Side-chain changes in a minibinder against a Silvanigrella helix-turn-helix protein

The target was an HTH hxlR-type domain-containing protein from Silvanigrella: MVKMKRKENIEGCSVECTLNVLCGKWKGIIIFHLLKYGILRFSELQKLLKNIVTQRMLTMQLRDLEKEGIVSRHIYPTVPPKVEYFLTDKGKSLAVIIQGLNDWGSDYC

The starting binder had 76 residues: SPEEEKEKVVKELQEKIEKLENPEQKEMAENYLDLFSISEYDEEKYKLYVEIIEKVIENPDAISKEELEEYSKALQ

Computed backbone of the complex, before any changes:
């Protein structure tokens, strides 16, 4: 069941819905790196973002992406447990969108 | 604030772990640090995470199997 995130029946409101899913600091870059590398640990994501993202911010963004069904985690039953993040099928479907954002930013930023 | 203190401690521990040369020791410390980083704030668990991570950095072989099980139960 798709949650209704469009409250207005105007043309283009699905664009706003998509932006609400992706908005916030670092979500686009997190998805970009997960598309590129497949599976990453929290500390690997933090290193890829060159420690400019705080631990708290990264934790919050990952939790939001999990709630949206874009990211999931594997927990390996080692001692201590090993936790890895990856894109769901929903998350992988964003590949063309994320590439388009990166291409546009490369030209105009 | 507790969140700001955690951020500082996580950065300090990350730097120490990066200097480790033994791959198994490094991975063990990184696993605990990842768990610490993603956990909700809890004053007792905060102290336990810092304690076990520092023990792994210093000498993982000094940590008994019984101690590891105790940490695992307490950190759930």
């Amino acid at each position: 069941m798709v949650k209704m995130k469009r409250k207005e029946n105007i043309e283009g409101c699905s664009v706003e819905c998509t932006l609400n899913v992706l908005c916030g600091k670092w979500k686009g870059i997190i998805i970009f790196h997960l598309l590129k590398y497949g599976i990453l640990r929290f500390s690997e994501l933090q290193k890829l973002l060159k420690n400019i993202v705080t631990q708290r911010m990264l934790t919050m963004q990952l939790r939001d992406l999990e709630k949206e069904g874009i990211v999931s985690r594997h927990i390996y039953p080692t001692v201590p447990p090993k936790v890895e993040y990856f894109l769901t099928d929903k998350g992988k479907s964003l590949a063309v969108i994320i590439q388009g954002l990166n291409d546009w930013g490369s030209d105009y930023c | 604030s507790p969140e700001e203190e955690k951020e500082k401690v996580v950065k300090e521990l990350q730097e120490k772990i990066e200097k480790l040369e033994n791959p198994e020791q490094k991975e063990m410390a990184e696993n605990y640090l990842d768990l610490f980083s993603i956990s909700e704030y809890d004053e007792e668990k905060y102290k336990l995470y810092v304690e076990i991570i520092e023990k792994v950095i210093e000498n993982p072989d000094a940590i008994s199997k019984e101690e590891l099980e105790e940490y695992s139960k307490a950190l759930q």

The site combined a polar target surface, including Arg41, Ser43, Lys47, Gln55 and Arg56, with nonpolar Phe42, Val83 and a loop bearing Pro80 and Pro81. The binder met it mainly through helices 1 and 2. All structures and outcomes here were computed and may not reflect real binding. Each candidate mutated the reference, the best binder so far.

The first candidate's mutations, Ile38Val and Ser72Thr, increased predicted affinity. On helix 2, the smaller valine kept target Phe42 and Val83 and added Tyr85. On helix 4, Thr72 packed against target Pro81, where serine had only grazed Val79. Either nonpolar contact could have helped, and both mutations entered the reference.

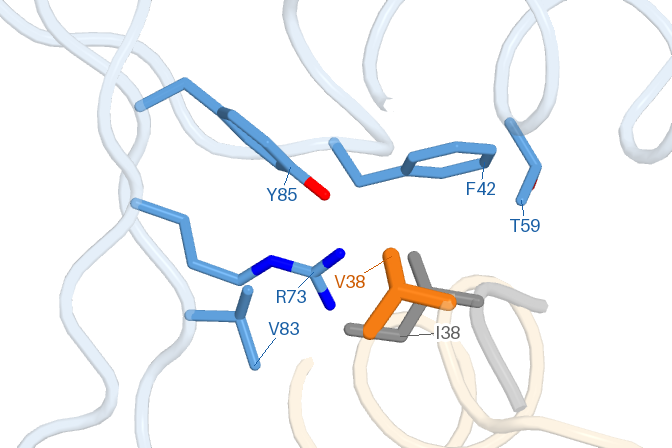
Ile38Val near target Phe42, Val83 and Tyr85, with the old side chain gray, the new orange and target residues blue. These views use one predicted model apiece and draw its polar contacts as dashes; the text follows the consensus of the predictions, so the two can differ.

With Glu7Asp and Leu35Tyr, the binder was expected to bind about as tightly. Asp7, on helix 1, traded a hydrogen bond to target Thr54 for bonds to Gln55 and Arg56, including a salt bridge. Tyr35 covered target Ile75, Pro81 and Val83, as leucine had. Neither was kept.

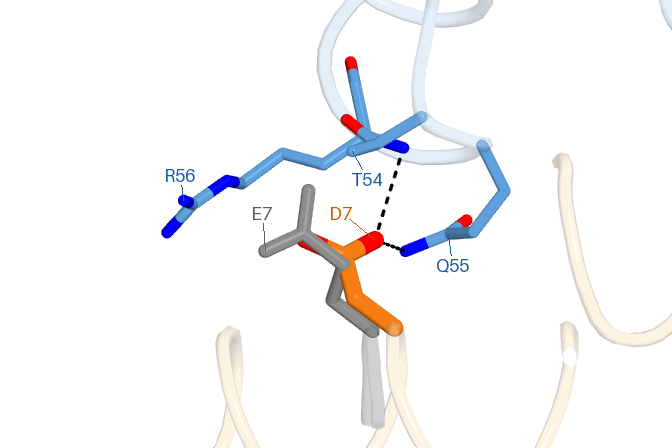
Glu7Asp beside target Thr54, Gln55 and Arg56.

The Glu7Ile and Tyr32Phe candidate was predicted to bind less tightly than the reference. Isoleucine still packed against target Thr54 and Arg56 but could not supply the hydrogen bond. Phe32, lacking tyrosine's hydroxyl, kept target Pro80 but lost Pro81.

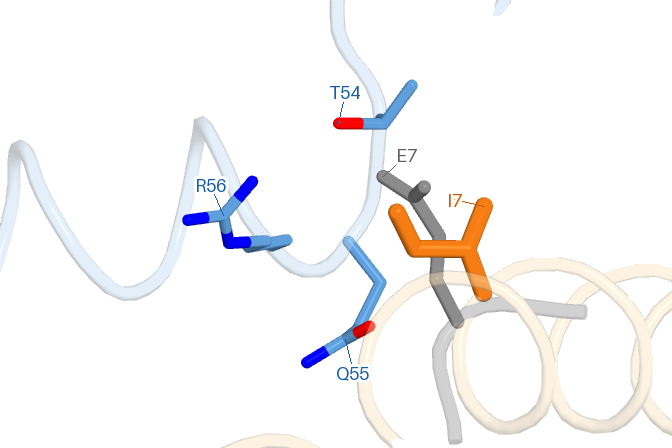
Glu7Ile beside target Thr54, Gln55 and Arg56.

Carrying Lys6Trp, Glu30Met and Tyr32His, the binder greatly underperformed the reference in the model. Neutral Met30 touched target Ser43 but forfeited glutamate's salt bridges to Arg41 and Lys47. His32 lost target Pro81, and Trp6 found no lasting partner. The lost charge pairing was one plausible cause.

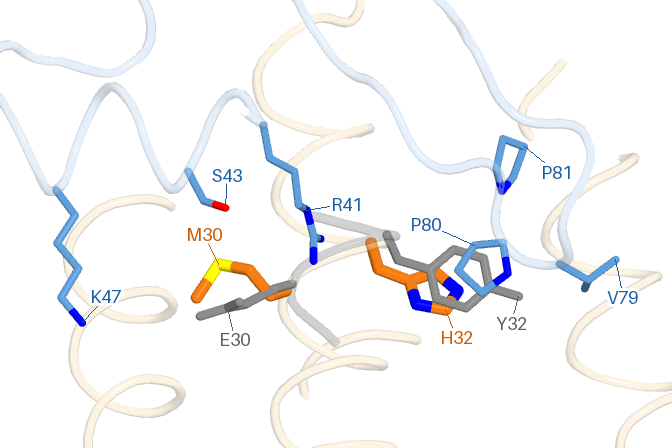
Glu30Met and Tyr32His near target Arg41, Lys47, Pro80 and Pro81.

For Glu30Asn with Leu35Ile, computed affinity was far lower. Shorter, uncharged Asn30 gave up the same salt bridges, and Ile35, branched nearer the backbone, lost target Ile75. Both the polar and nonpolar parts of the interface had thinned.

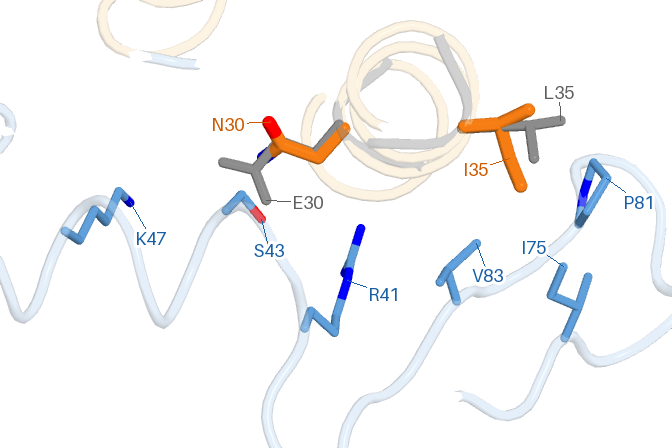
Leu35Ile and Glu30Asn near target Arg41, Lys47, Ile75 and Val83.

Next came Val10Leu and Met28Leu, which diminished predicted binding. Position 10 still rested on target Gln55 and position 28 on Pro80, so the contacts did not explain the decline.

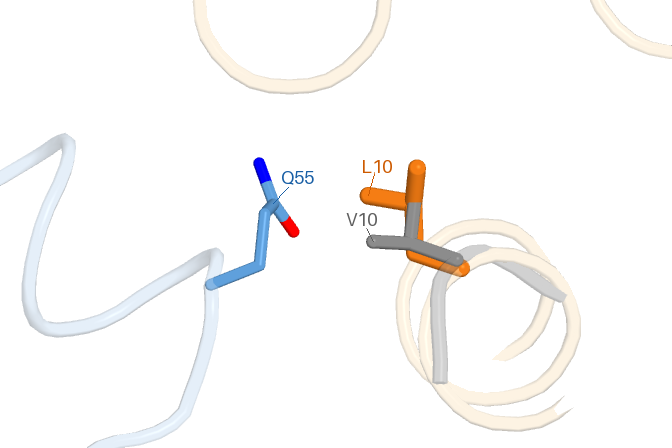
Val10Leu beside target Gln55.

Together, Asn31Ser, Leu35Tyr and Gln76Leu raised the expected affinity. Ser31 preserved the hydrogen bond to target Arg41 and packing on Pro80, while Tyr35 kept leucine's partners. At the binder's tip, Leu76 reached target Pro77 and Pro81, where glutamine had held nothing steadily. Target Arg41 also exchanged binder Glu30 for Glu27 and Asp34 as salt-bridge partners. Leucine against proline rings offered an attractive, though unisolated, explanation. All three mutations joined the reference.

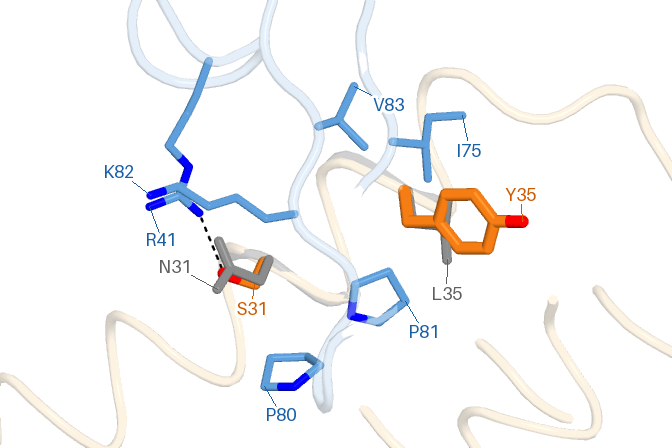
Leu35Tyr and Asn31Ser near target Arg41, Ile75, Pro80, Pro81 and Val83.

With Glu7Asp and Ser37Thr, the binder was expected to bind less tightly. Asp7 formed a salt bridge with target Arg56 but left Thr54. Thr37 stayed against target Phe42, yet its backbone no longer hydrogen-bonded to Gln55 and Thr59, perhaps because the extra methyl disturbed a close fit.

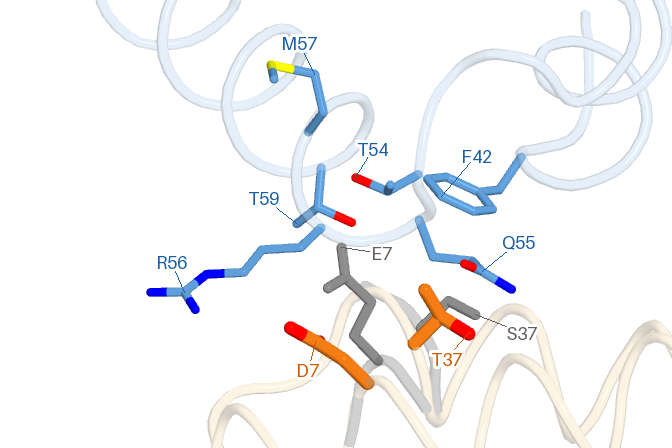
Ser37Thr and Glu7Asp near target Phe42, Thr54, Gln55, Arg56 and Thr59.

The Glu27Asp and Asn59Asp candidate was modelled as binding about as tightly as the reference, which stayed unchanged. The shorter acid at 27 still paired with target Arg41, and binder loop position 59 had no stable target contact either way.

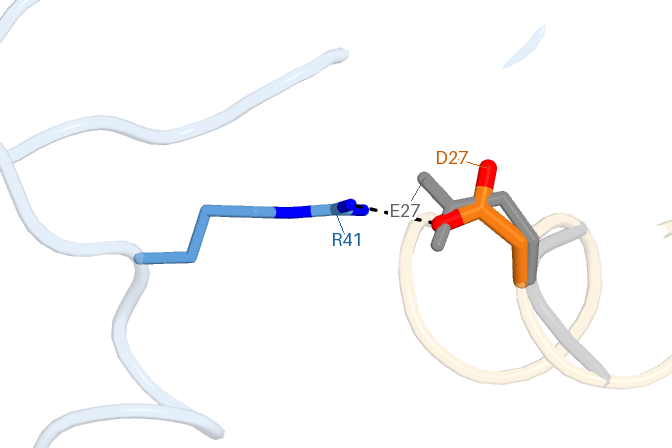
Glu27Asp beside target Arg41.

Bearing Met28Phe and Ser37Ala, the binder fell short of the reference in predicted binding. Phe28 added target Val79 to its Pro80 contact, while binder Glu69 lost Val79. Ala37 retained the backbone hydrogen bonds, so the contacts offered no clear cause.

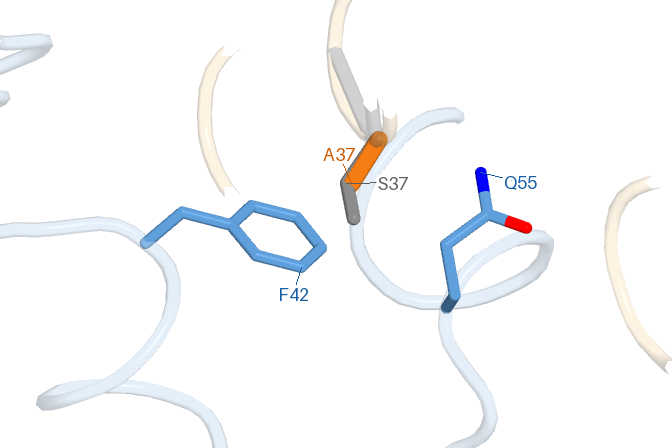
Ser37Ala beside target Phe42 and Gln55.

With Glu27Asp, Ser37Thr and Glu70Ser, computed affinity was lower. Asp27 kept its salt bridge, and position 70 remained without a partner. Thr37 again lost the backbone bonds, and binder Glu7 came away from target Thr54. Since Asp27 had been tolerated earlier, threonine was the likeliest cause.

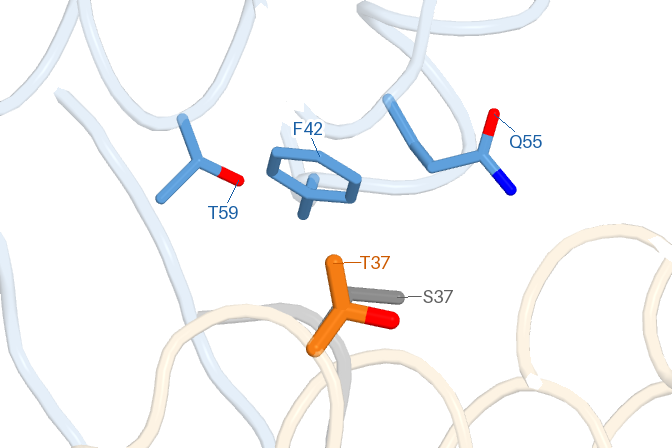
Ser37Thr beside target Phe42, Gln55 and Thr59.

Next were Tyr32Trp and Val38Leu, and modelled binding was greatly diminished. Trp32 lost target Pro81. Leu38 kept target Phe42 but lost Val83, Tyr85 and a backbone hydrogen bond to Arg73. That recess appeared to suit compact valine better than the longer leucine.

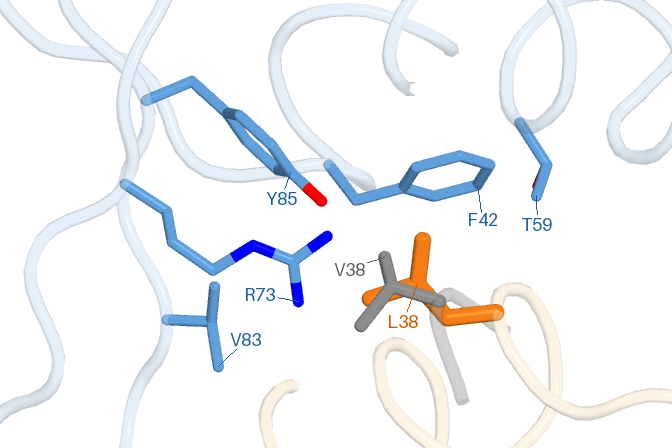
Val38Leu near target Phe42, Arg73, Val83 and Tyr85.

The Tyr32Val and Ser37Gln mutations sharply decreased predicted affinity. Val32, like each earlier replacement for tyrosine, touched only target Pro80. Gln37 gained a hydrogen bond to target Gln46 but lost the backbone bond to Thr59, while binder Val38 lost target Tyr85.

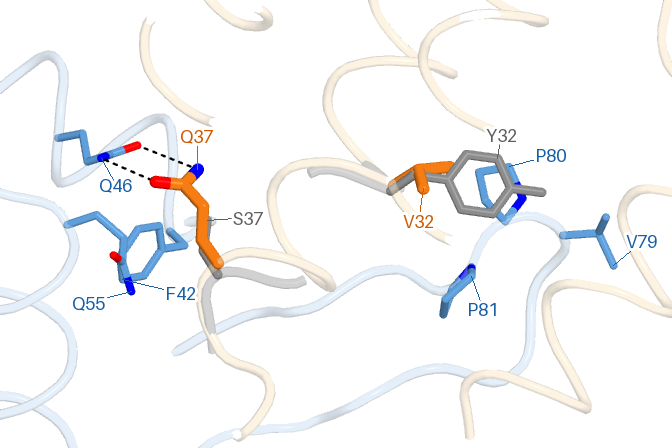
Ser37Gln and Tyr32Val near target Phe42, Gln46, Pro80 and Pro81.

With Ser1Gly, Glu7Asp and Ser37Thr, weaker binding was expected. Position 1 had no lasting target contact. Asp7 again paired with target Arg56 while leaving Thr54, and Thr37 packed against Phe42 and Gln55 without serine's backbone bonds, repeating the earlier pattern.

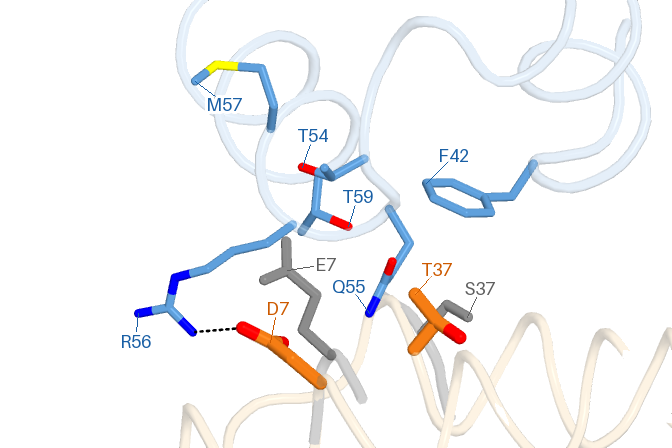
Glu7Asp and Ser37Thr near target Phe42, Thr54, Gln55, Arg56 and Thr59.

The Gln14His and Glu18Arg candidate was predicted to bind less tightly. On helix 1, His14 gave up a hydrogen bond to target Gln46 and leaned on Asn51. Arg18 lost glutamate's faint contact with target Lys47, where like charges may have repelled.

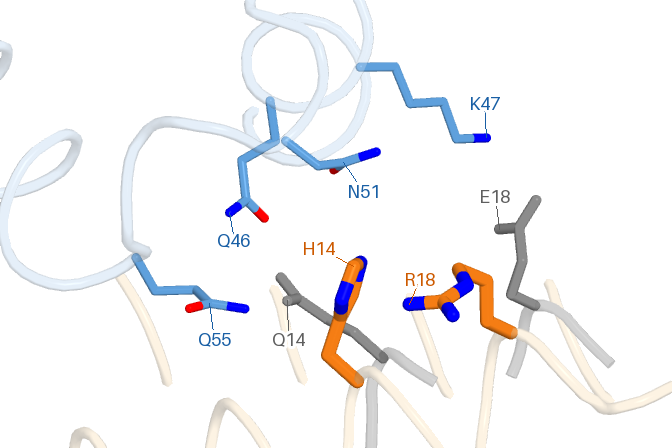
Gln14His and Glu18Arg near target Gln46, Lys47 and Asn51.

Carrying Glu7Asp and Ser31Glu, the binder underperformed the reference in the model. Asp7 exchanged target Thr54 for hydrogen bonds to Gln55 and the Arg56 backbone. Glu31 kept target Pro80 but, despite its complementary charge, lost the bond to Arg41, which paired with binder Glu30.

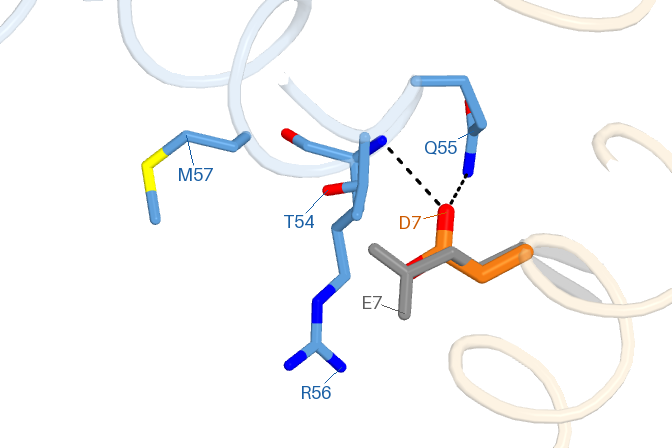
Glu7Asp beside target Thr54, Gln55 and Arg56.

For Lys6Thr, Glu7Asp and Glu30Ser, computed affinity was lower. Thr6 lost a marginal contact with target Gln55, and Asp7 held only a salt bridge to Arg56. Ser30 could not pair with target Lys47, a loss shared by every replacement tried for Glu30.

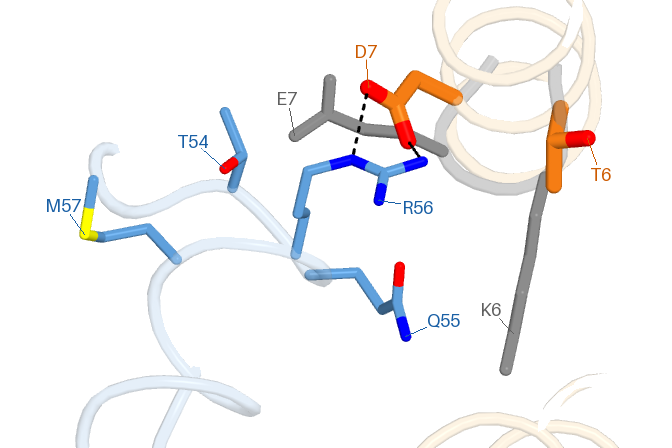
Glu7Asp and Lys6Thr near target Thr54, Gln55 and Arg56.

The best design was therefore the seventh candidate, carrying Asn31Ser, Leu35Tyr, Ile38Val, Ser72Thr and Gln76Leu. It was predicted to bind far better than the start, with a confidently modelled interface.

Its sequence was: SPEEEKEKVVKELQEKIEKLENPEQKEMAESYLDYFSVSEYDEEKYKLYVEIIEKVIENPDAISKEELEEYTKALL

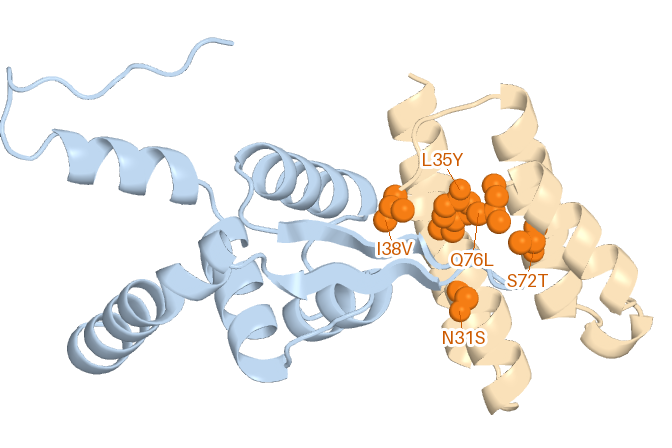
The final complex, target pale blue and binder pale orange, with side chains differing from the start as orange spheres.

The predictions favored an interface carried by binder helix 2, although mutations always came in groups and individual preferences remained inferences. Its polar part suited acids at 27, 30 and 34, facing target Arg41, Ser43 and Lys47, with serine at 31 bonding to Arg41. Its packing suited serine at 37 and valine at 38 against target Phe42, and tyrosine or leucine at 35 across Ile75, Pro81 and Val83. The target's proline-rich loop was best covered by binder Met28, Tyr32, Thr72 and Leu76, while on helix 1, Glu7 and Gln14 supplied hydrogen bonds to target Thr54 and Gln46.

The predictions argued against neutralizing binder Glu30, replacing Tyr32 or Ser37, or placing leucine at 38. A new salt bridge or hydrogen bond was no guarantee of improvement when established contacts were lost alongside it.